Scientist: The target is a DUF6894 domain-containing protein from Phyllobacterium, possibly just one domain of it, and the binder is a nanobody.

Target sequence: MPLFRFVFDEGEGLDAITPIAFPDHEAAIDAAHKAAKESLIDAVIEGYDPTTWVVRIYNEPGELLKTIFVSDLLRTKTE

Starting nanobody: QVQLQESGGGLVQAGGSLRLSCAASGHISSLRAMGWFRQAPGKEREFVGAIALSVGFTSYADSVKDRFTISRDNAKNTVYLEMNNLKPEDTAVYYCAADKYRSYRFSDEEKYDYWGQGTQVTVSS

This is the structural model for those sequences.
């Protein structure tokens, strides 16, 4: 299975995440969406401001596949 | 109420391997991360590595990167620490820890709500 690299940019205090295998890039993006939702919940509980937080997903050669803005998980589809 | 039970510690020669287990019981559905810390005599407890339980992301301290691997068995609510190429400086009490509120600051000891009693790992030359 191909390897993907995930970078969580939460302002400060990041731990490196080990590259991880998923069947394809859609599965990797789905995992990142789940992780971003969990980070948003943690921010609410802990009192952090997540408006600048992002998760970036890269393939093995280092190409950026997707940027997930954590604040977008709160946005309504009408605006 | 979550209880963590470590097992698998012991004496091993330098260059050897050892696998630690941490079984979680109780209100485990609230857990989001599990990890390992260690404390050598006369030193502060230090981060070893952790796994995010839902997505499987892992992070490791630089001193153990490439030698230690964390895996999980969600059916058994158990996390493993596979330790390879062990060195005398890996001698410590190893503690399992669990966190209900995950951030990607795995090494932040204060985020972990639950702790095991620890298991001794001794690496002889």
């Amino acid at each position: 299975m191909p390897l993907f690299r995930f970078v969580f940019d939460e302002g400060e205090g990041l731990d490196a995440i080990t590259p991880i295998a998923f069947p394809d890039h859609e599965a990797a993006i789905d995992a990142a969406h789940k992780a971003a939702k969990e980070s948003l919940i943690d921010a609410v509980i802990e009192g952090y401001d997540p408006t600048t937080w992002v998760v970036r997903i890269y393939n093995e050669p280092g190409e950026l596949l997707k940027t997930i803005f954590v604040s977008d998980l709160l946005r309504t589809k009408t605006e | 109420q979550v209880q963590l039970q470590e097992s698998g510690g012991g004496l091993v020669q330098a260059g050897g391997s050892l696998r630690l287990s941490c079984a979680a019981s109780g209100h485990i559905s609230s857990l989001r991360a599990m990890g390992w810390f260690r404390q050598a005599p006369g030193k502060e407890r230090e981060f070893v590595g952790a796994i995010a339980l839902s997505v499987g992301f892992t992070s490791y301290a630089d001193s153990v990167k490439d030698r230690f691997t964390i895996s999980r068995d969600n059916a058994k609510n158990t996390v493993y620490l596979e330790m390879n190429n062990l060195k005398p400086e890996d001698t410590a009490v190893y503690y399992c820890a669990a966190d209900k509120y995950r951030s990607y600051r795995f090494s932040d000891e204060e985020k972990y709500d639950y702790w095991g009693q620890g298991t001794q790992v001794t690496v002889s030359s």

Where is the site?

Colleague: It spans an acidic helix on the target, including E38 and D42, a hydrophobic patch around F8, I17 and A35, and a loop carrying D15 and T18. The nanobody meets it with CDR2 and CDR3. Numbering is sequential along each chain, not by an antibody scheme. All the structures and binding effects here are predictions, not experimental findings.

Scientist: Is the Y101M/R105T mutant, with both edits in CDR3, worth pursuing for binding?

Colleague: No, it is predicted to bind worse than the starting design. The nanobody's Y101 rests on the target's D42 and I45, whereas methionine leaves I45 and lies along D42, A43, E46 and Y48. R105 only grazes the acidic loop, and threonine there hydrogen-bonds to the target's E10. The new contacts don't explain the decline, and either edit could be responsible.

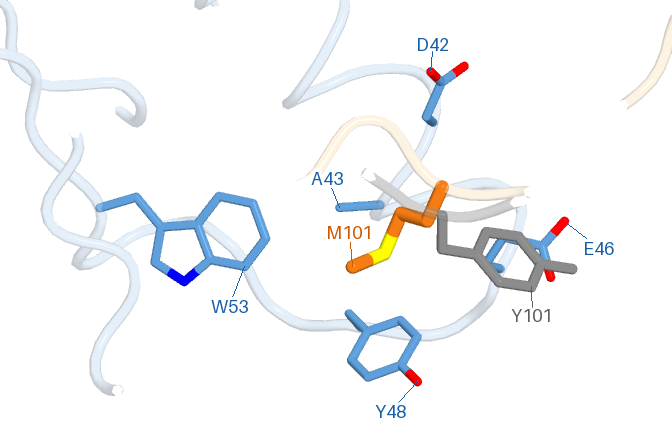
Y101M near D42, A43, E46 and Y48, with the old binder laid onto the new pose; the old side chain is gray, the new one orange and target residues blue. Here and below, any dashes link polar atoms that lie close in one sampled model; only those that persist from model to model count as bonds in the text.

Scientist: What happens to binding if we go with S107A?

Colleague: Predicted binding gets much weaker, and the mutant cannot be placed reliably. S107, in CDR3, hydrogen-bonds to the target's D15 through both backbone and side chain. Alanine lacks the hydroxyl, which suggests that this small polar group anchors the loop.

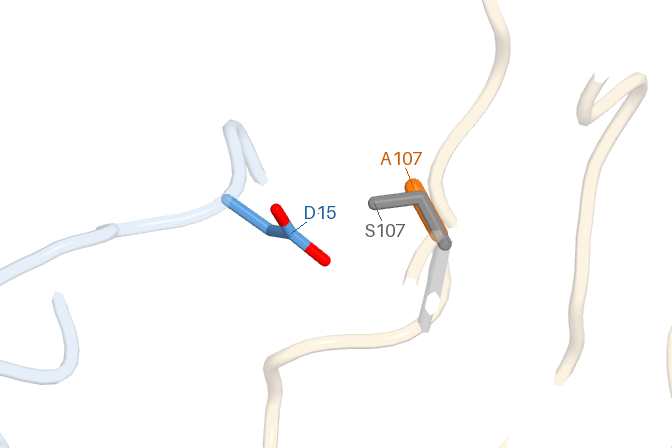
S107A beside the target's D15.

Scientist: Is binding enhanced by S107D?

Colleague: No, it is predicted to be greatly diminished, again with no dependable pose. Aspartate is polar, but it normally cannot donate a hydrogen bond as serine does, and it would put a negative charge next to the target's D15.

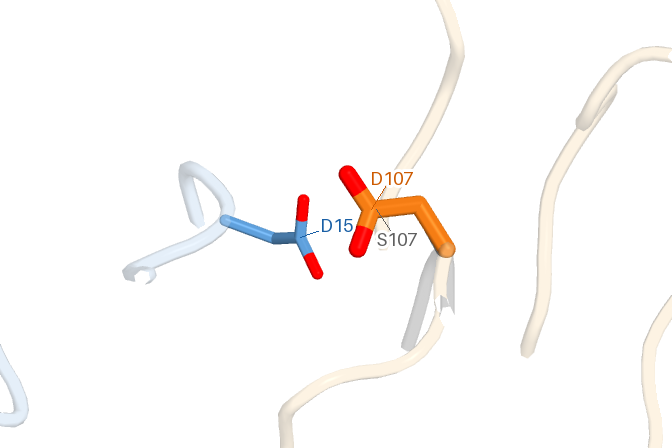
S107D near the target's D15, laid onto the earlier design's pose.

Scientist: Does Y104F/D108N undermine what the starting design does well?

Colleague: Yes, predicted binding is weaker. In CDR3, Y104 sits against the target's F8, I17 and A35, and phenylalanine keeps F8 and A35 but loses I17. Position 108 makes no lasting contact as either residue. Reduced packing may matter, but so may an indirect effect of D108N.

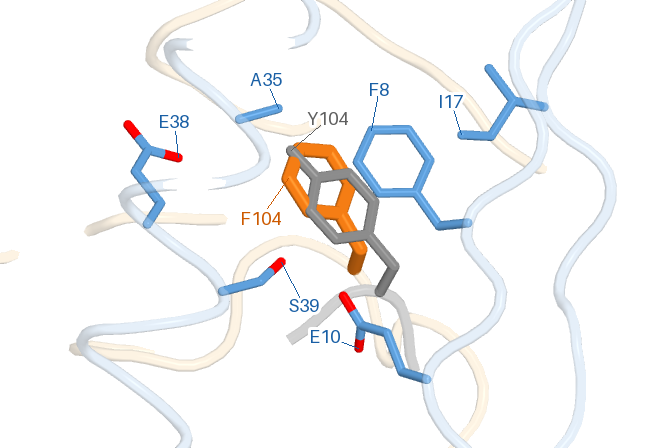
Y104F among target residues including F8, I17 and A35.

Scientist: Is R32K/R102L/Y104F worth pursuing?

Colleague: Yes, it is predicted to bind better and becomes the best design so far. In CDR1, R32 hardly reaches the target's E38, while lysine forms salt bridges with E38 and D42. In CDR3, leucine gives up R102's salt bridge to E38 but lies against E38 and S39, with backbone hydrogen bonds to S39 and D42. F104 again leaves I17, but now touches E10 and bonds to it through the backbone. Lysine may take over the charge pairing while leucine fits against the helix, though no single edit can take the credit.

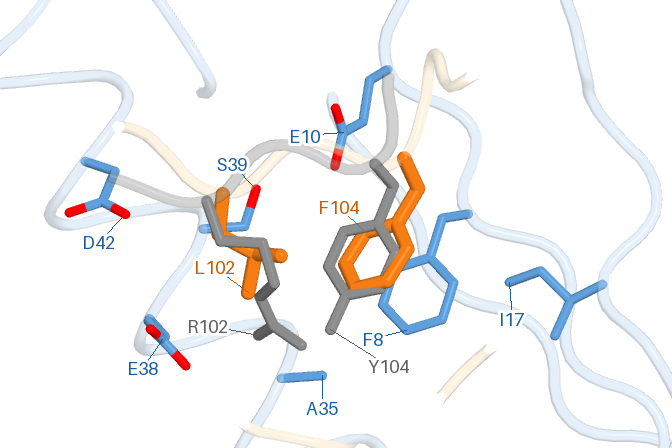
Y104F and R102L with the target's F8, E10, A35, E38, S39 and D42.

Scientist: With those three carried forward, what happens if we go with R105T alone?

Colleague: Predicted binding gets much weaker. In this design R105 lies against the target's E10 and forms a salt bridge with it. Threonine is short and neutral, and merely brushes E10, G13 and D15. This acidic loop seems to favor arginine's reach and charge.

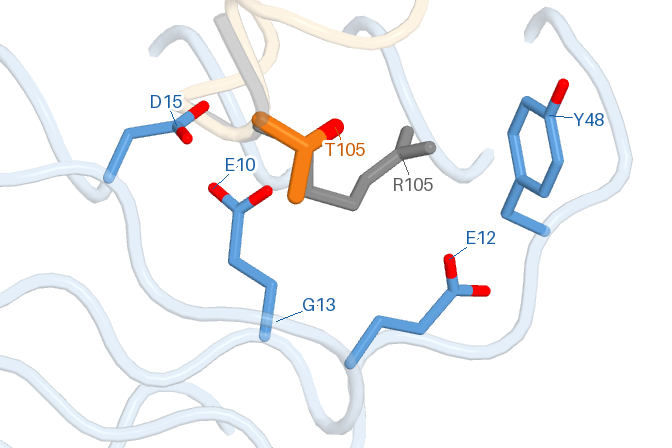
R105T beside the target's E10, E12, G13 and D15.

Scientist: Is binding enhanced by S54R/K111R?

Colleague: Yes, it is predicted to be enhanced, so both edits join the best design so far. In CDR2, the hydrogen bond from S54 to the target's E38 becomes a salt bridge from arginine. Position 111, in CDR3, has no persistent contact before or after. The nanobody's K32, L102 and F106 also gain packing against the target's E38, A35 and I17, respectively. More positive charge at the acidic helix is a plausible cause, though the edits aren't separated.

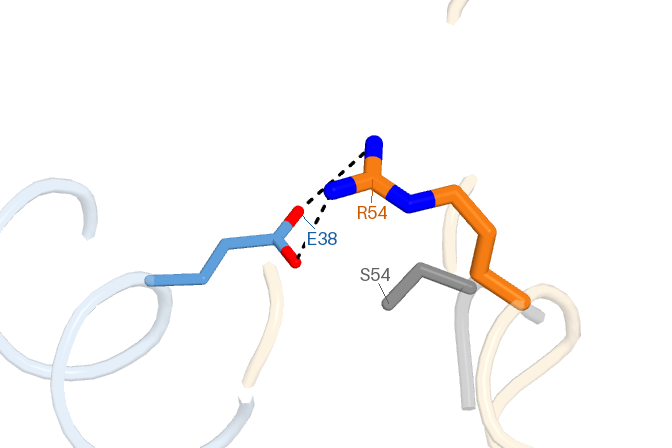
S54R beside the target's E38.

Scientist: Does T58I/Y101D/L102N undermine the best design so far?

Colleague: Yes, severely in the prediction, which yields no trustworthy pose. T58, in CDR2, pairs backbone to backbone with the target's T18 and also bonds to it through a hydroxyl that isoleucine lacks. Y101D would put an acid beside the target's D42 and E46, and L102N would set a polar amide where leucine covers A35. Any of these could contribute.

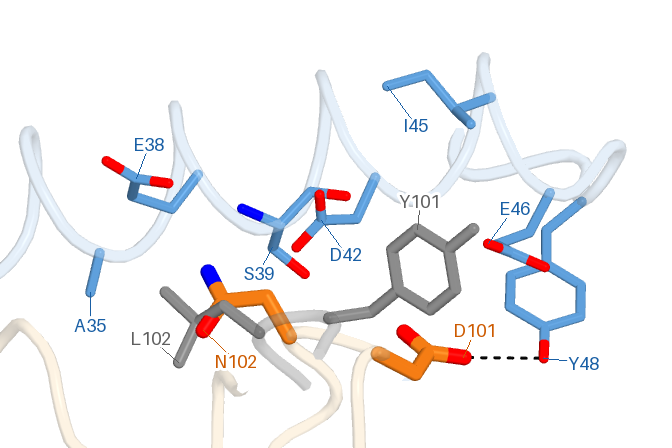
L102N and Y101D along the target's A35, E38, S39, D42, I45 and E46.

Scientist: Is Y101N/F104T worth pursuing?

Colleague: No, it is predicted to bind far worse, and its placement is uncertain. Y101 covers the target's D42, I45 and E46, while F104 contacts F8, E10 and A35. Swapping both rings for small polar side chains probably leaves too little surface for packing.

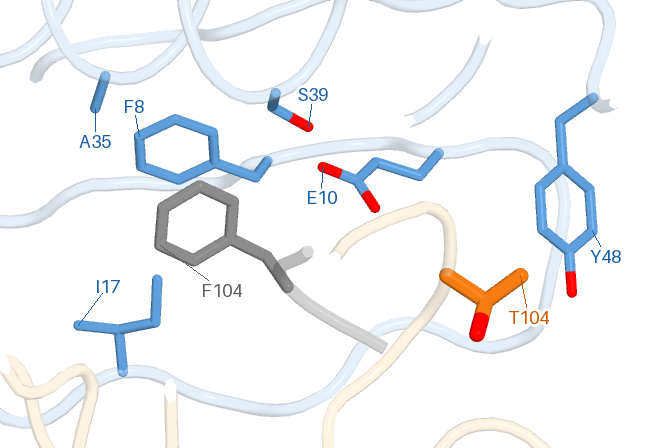
F104T near the target's F8, E10 and A35, laid onto the earlier design's pose.

Scientist: What happens to binding if we go with V55W?

Colleague: It is predicted to improve, and W55 is carried forward. By now this CDR2 valine only skims the target's A35. Tryptophan spreads over K34 and A35 and hydrogen-bonds to E38, so its large ring and NH group seem to suit a helix face that is partly nonpolar and partly acidic. The nanobody's K32 also settles against D42, although T58 loses a backbone bond to T18 and R105 loses contact with Y48.

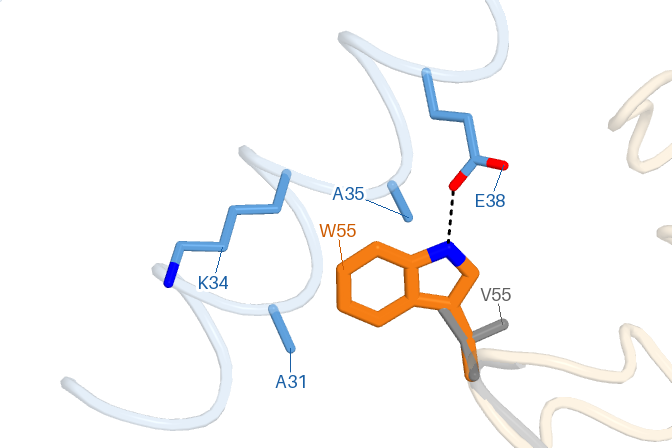
V55W against the target's A31, K34, A35 and E38.

Scientist: Is binding enhanced by Y101M/R105T/D113N?

Colleague: No, it is predicted to fall sharply, with no reliable pose. D113, in CDR3, has no regular target contact, and Y101M replaces the ring lying on the helix. R105T removes the charge that pairs with the target's E10, and is the main suspect given its earlier effect alone.

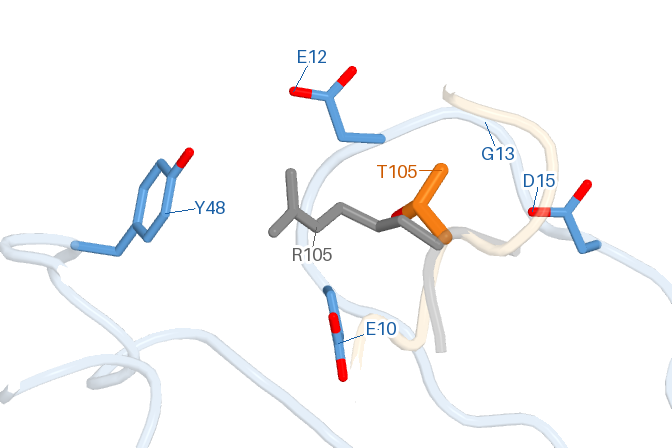
R105T near the target's E10, E12 and D15, laid onto the earlier design's pose.

Scientist: Does W55E/L102H/F104I undermine the best design so far?

Colleague: Yes, predicted binding is far worse, and the pose shifts. E55 forms a salt bridge with the target's K34 but loses tryptophan's packing and its bond to E38. H102 hydrogen-bonds to D42 but leaves A35 and S39. I104 moves from F8 and E10 toward F6, I17 and I20, and the nanobody's K32 loses its salt bridge to D42. The new contacts apparently cannot make up for the disrupted ones.

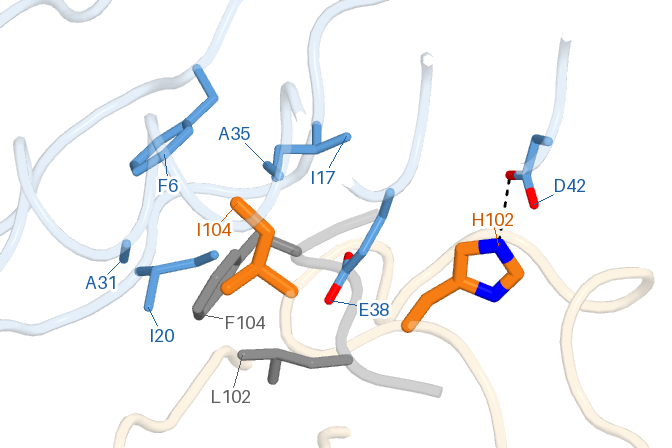
F104I and L102H near the target's F6, I17, I20, A35, E38 and D42, with the old binder laid onto the new pose.

Scientist: Is K100R/R105T worth pursuing?

Colleague: No, it is expected to bind far worse, and no convincing complex emerges. K100, in CDR3, has only a glancing contact with the target's D42, and arginine preserves its charge. Losing R105's salt bridge to E10 is the likelier cause.

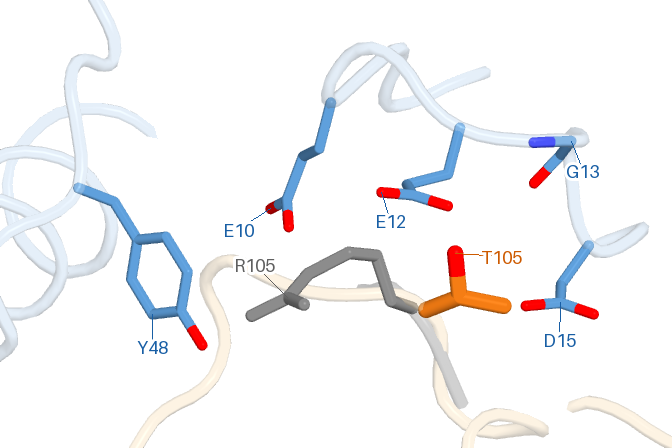
R105T by the target's E10, G13 and D15, laid onto the earlier design's pose.

Scientist: What happens if we go with K100R/Y101M/R105T?

Colleague: Predicted binding again gets much weaker, and the pose stays uncertain. Adding methionine at 101 brings no rescue, presumably because these changes near the target's helix don't replace the positive charge facing E10.

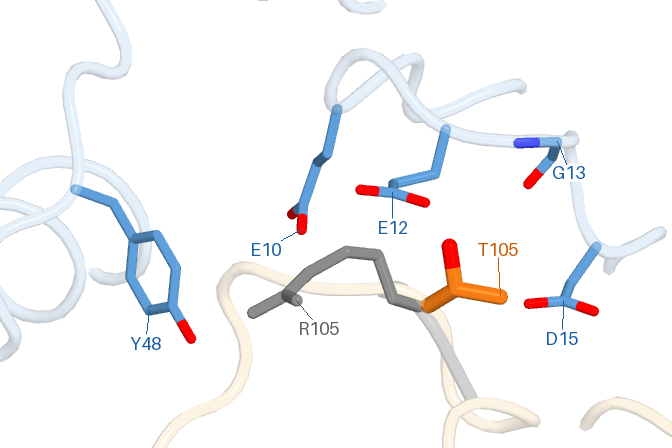
R105T near the target's E10, E12 and Y48, laid onto the earlier design's pose.

Scientist: Is binding enhanced by Y101M alone?

Colleague: No, it is predicted to be essentially unaltered, so tyrosine stays. Methionine keeps the target's D42 and E46 and trades I45 for A43 and Y48. Elsewhere, the nanobody's R111 gains a salt bridge to E10, while K32 and F106 lose some packing. The changes seem to balance, so a ring isn't essential here.

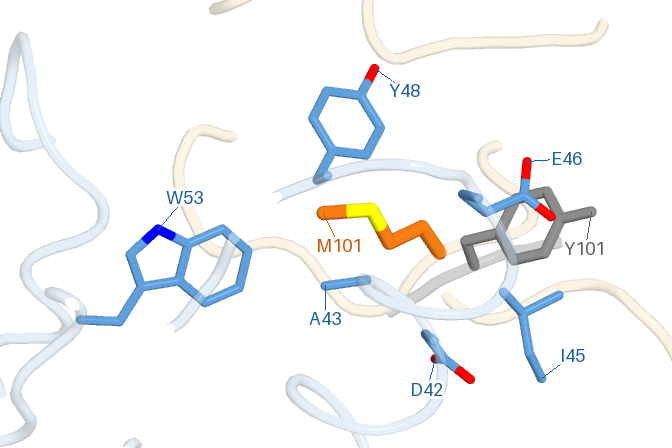
Y101M among the target's D42, A43, I45, E46 and Y48.

Scientist: Does Y101H undermine the best design so far?

Colleague: No, it keeps pace in the prediction, without displacing tyrosine. Histidine still lies on the target's D42 and E46, and a new hydrogen bond to E46 may offset the lost contact with I45.

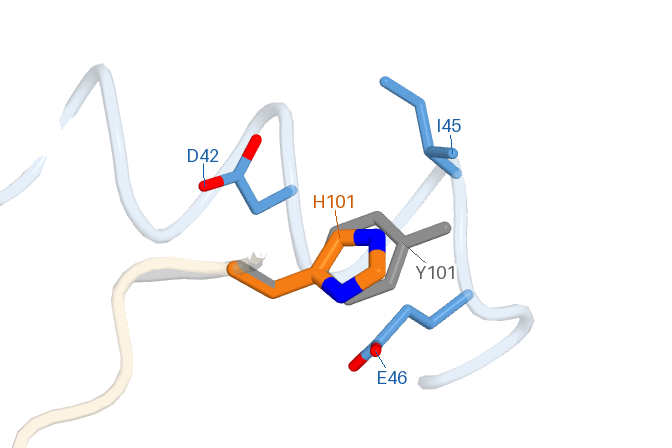
Y101H beside the target's D42, I45 and E46.

Scientist: Is Y101M/R105T worth pursuing on the best design so far?

Colleague: No, it is predicted to bind far worse, with no dependable placement. Y101M alone is neutral on this same design, which points to R105T and the loss of its pairing with the target's E10. The pair costs less on the starting design, perhaps because R105 has no such salt bridge there.

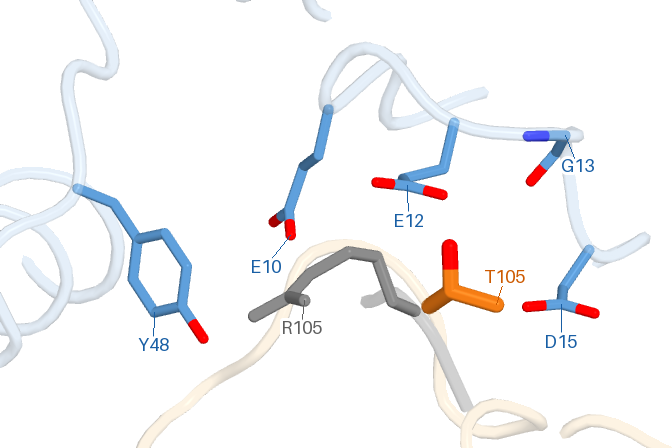
R105T beside the target's E10, E12, G13 and D15, laid onto the earlier design's pose.

Scientist: What happens to binding if we go with L102H alone?

Colleague: Predicted binding gets much weaker. Histidine keeps the backbone hydrogen bond to the target's D42 and lies against E38, S39 and D42, but it loses A35. The nanobody's K32 also loses packing against D42. A flat, polar ring probably fits this spot less well than leucine's branched, nonpolar side chain.

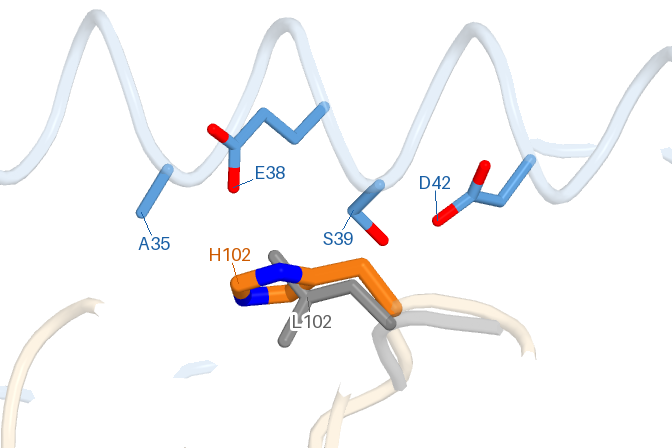
L102H against the target's A35, E38, S39 and D42.

Scientist: Which design is best overall?

Colleague: The one carrying R32K/S54R/V55W/R102L/Y104F/K111R. It is predicted to bind far better than the start, with a confidently modelled interface.

Final nanobody: QVQLQESGGGLVQAGGSLRLSCAASGHISSLKAMGWFRQAPGKEREFVGAIALRWGFTSYADSVKDRFTISRDNAKNTVYLEMNNLKPEDTAVYYCAADKYLSFRFSDEERYDYWGQGTQVTVSS

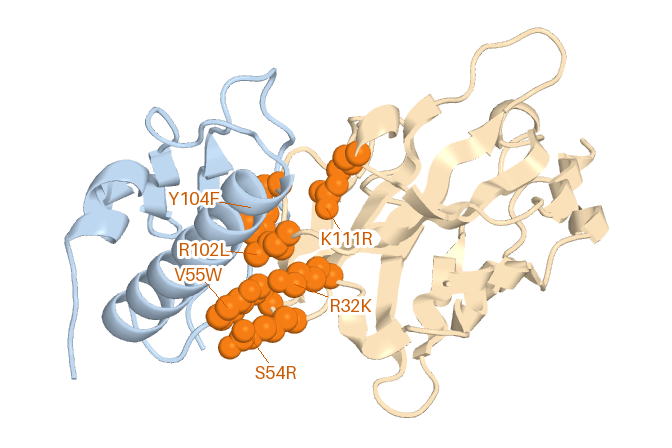
The final complex, with the target pale blue, the nanobody pale orange and the side chains that differ from the start as orange spheres.

Scientist: So what does this target want from a binder?

Colleague: The predictions favor positive side chains facing its acids: K32 at the target's E38 and D42, R54 at E38, and R105 at E10. They also favor close packing, with W55 over K34 and A35, L102 against A35, E38 and S39, and F104 on F8 and A35. The support is most direct for W55, L102 and R105, since K32, R54 and F104 arrive alongside other edits.

Along the target's loop, the models keep F57 on the hydrophobic patch at I17 and I20, T58 paired with T18, S59 bonded to A16, and F106 and S107 holding D15. Position 101 is more forgiving, accepting tyrosine, methionine or histidine. The predictions disfavor losing the serine hydroxyl at 107, threonine at 105 and histidine at 102. Less certainly, because those edits come in combinations, they also argue against acids facing the acidic helix and smaller side chains in place of the ring at 104.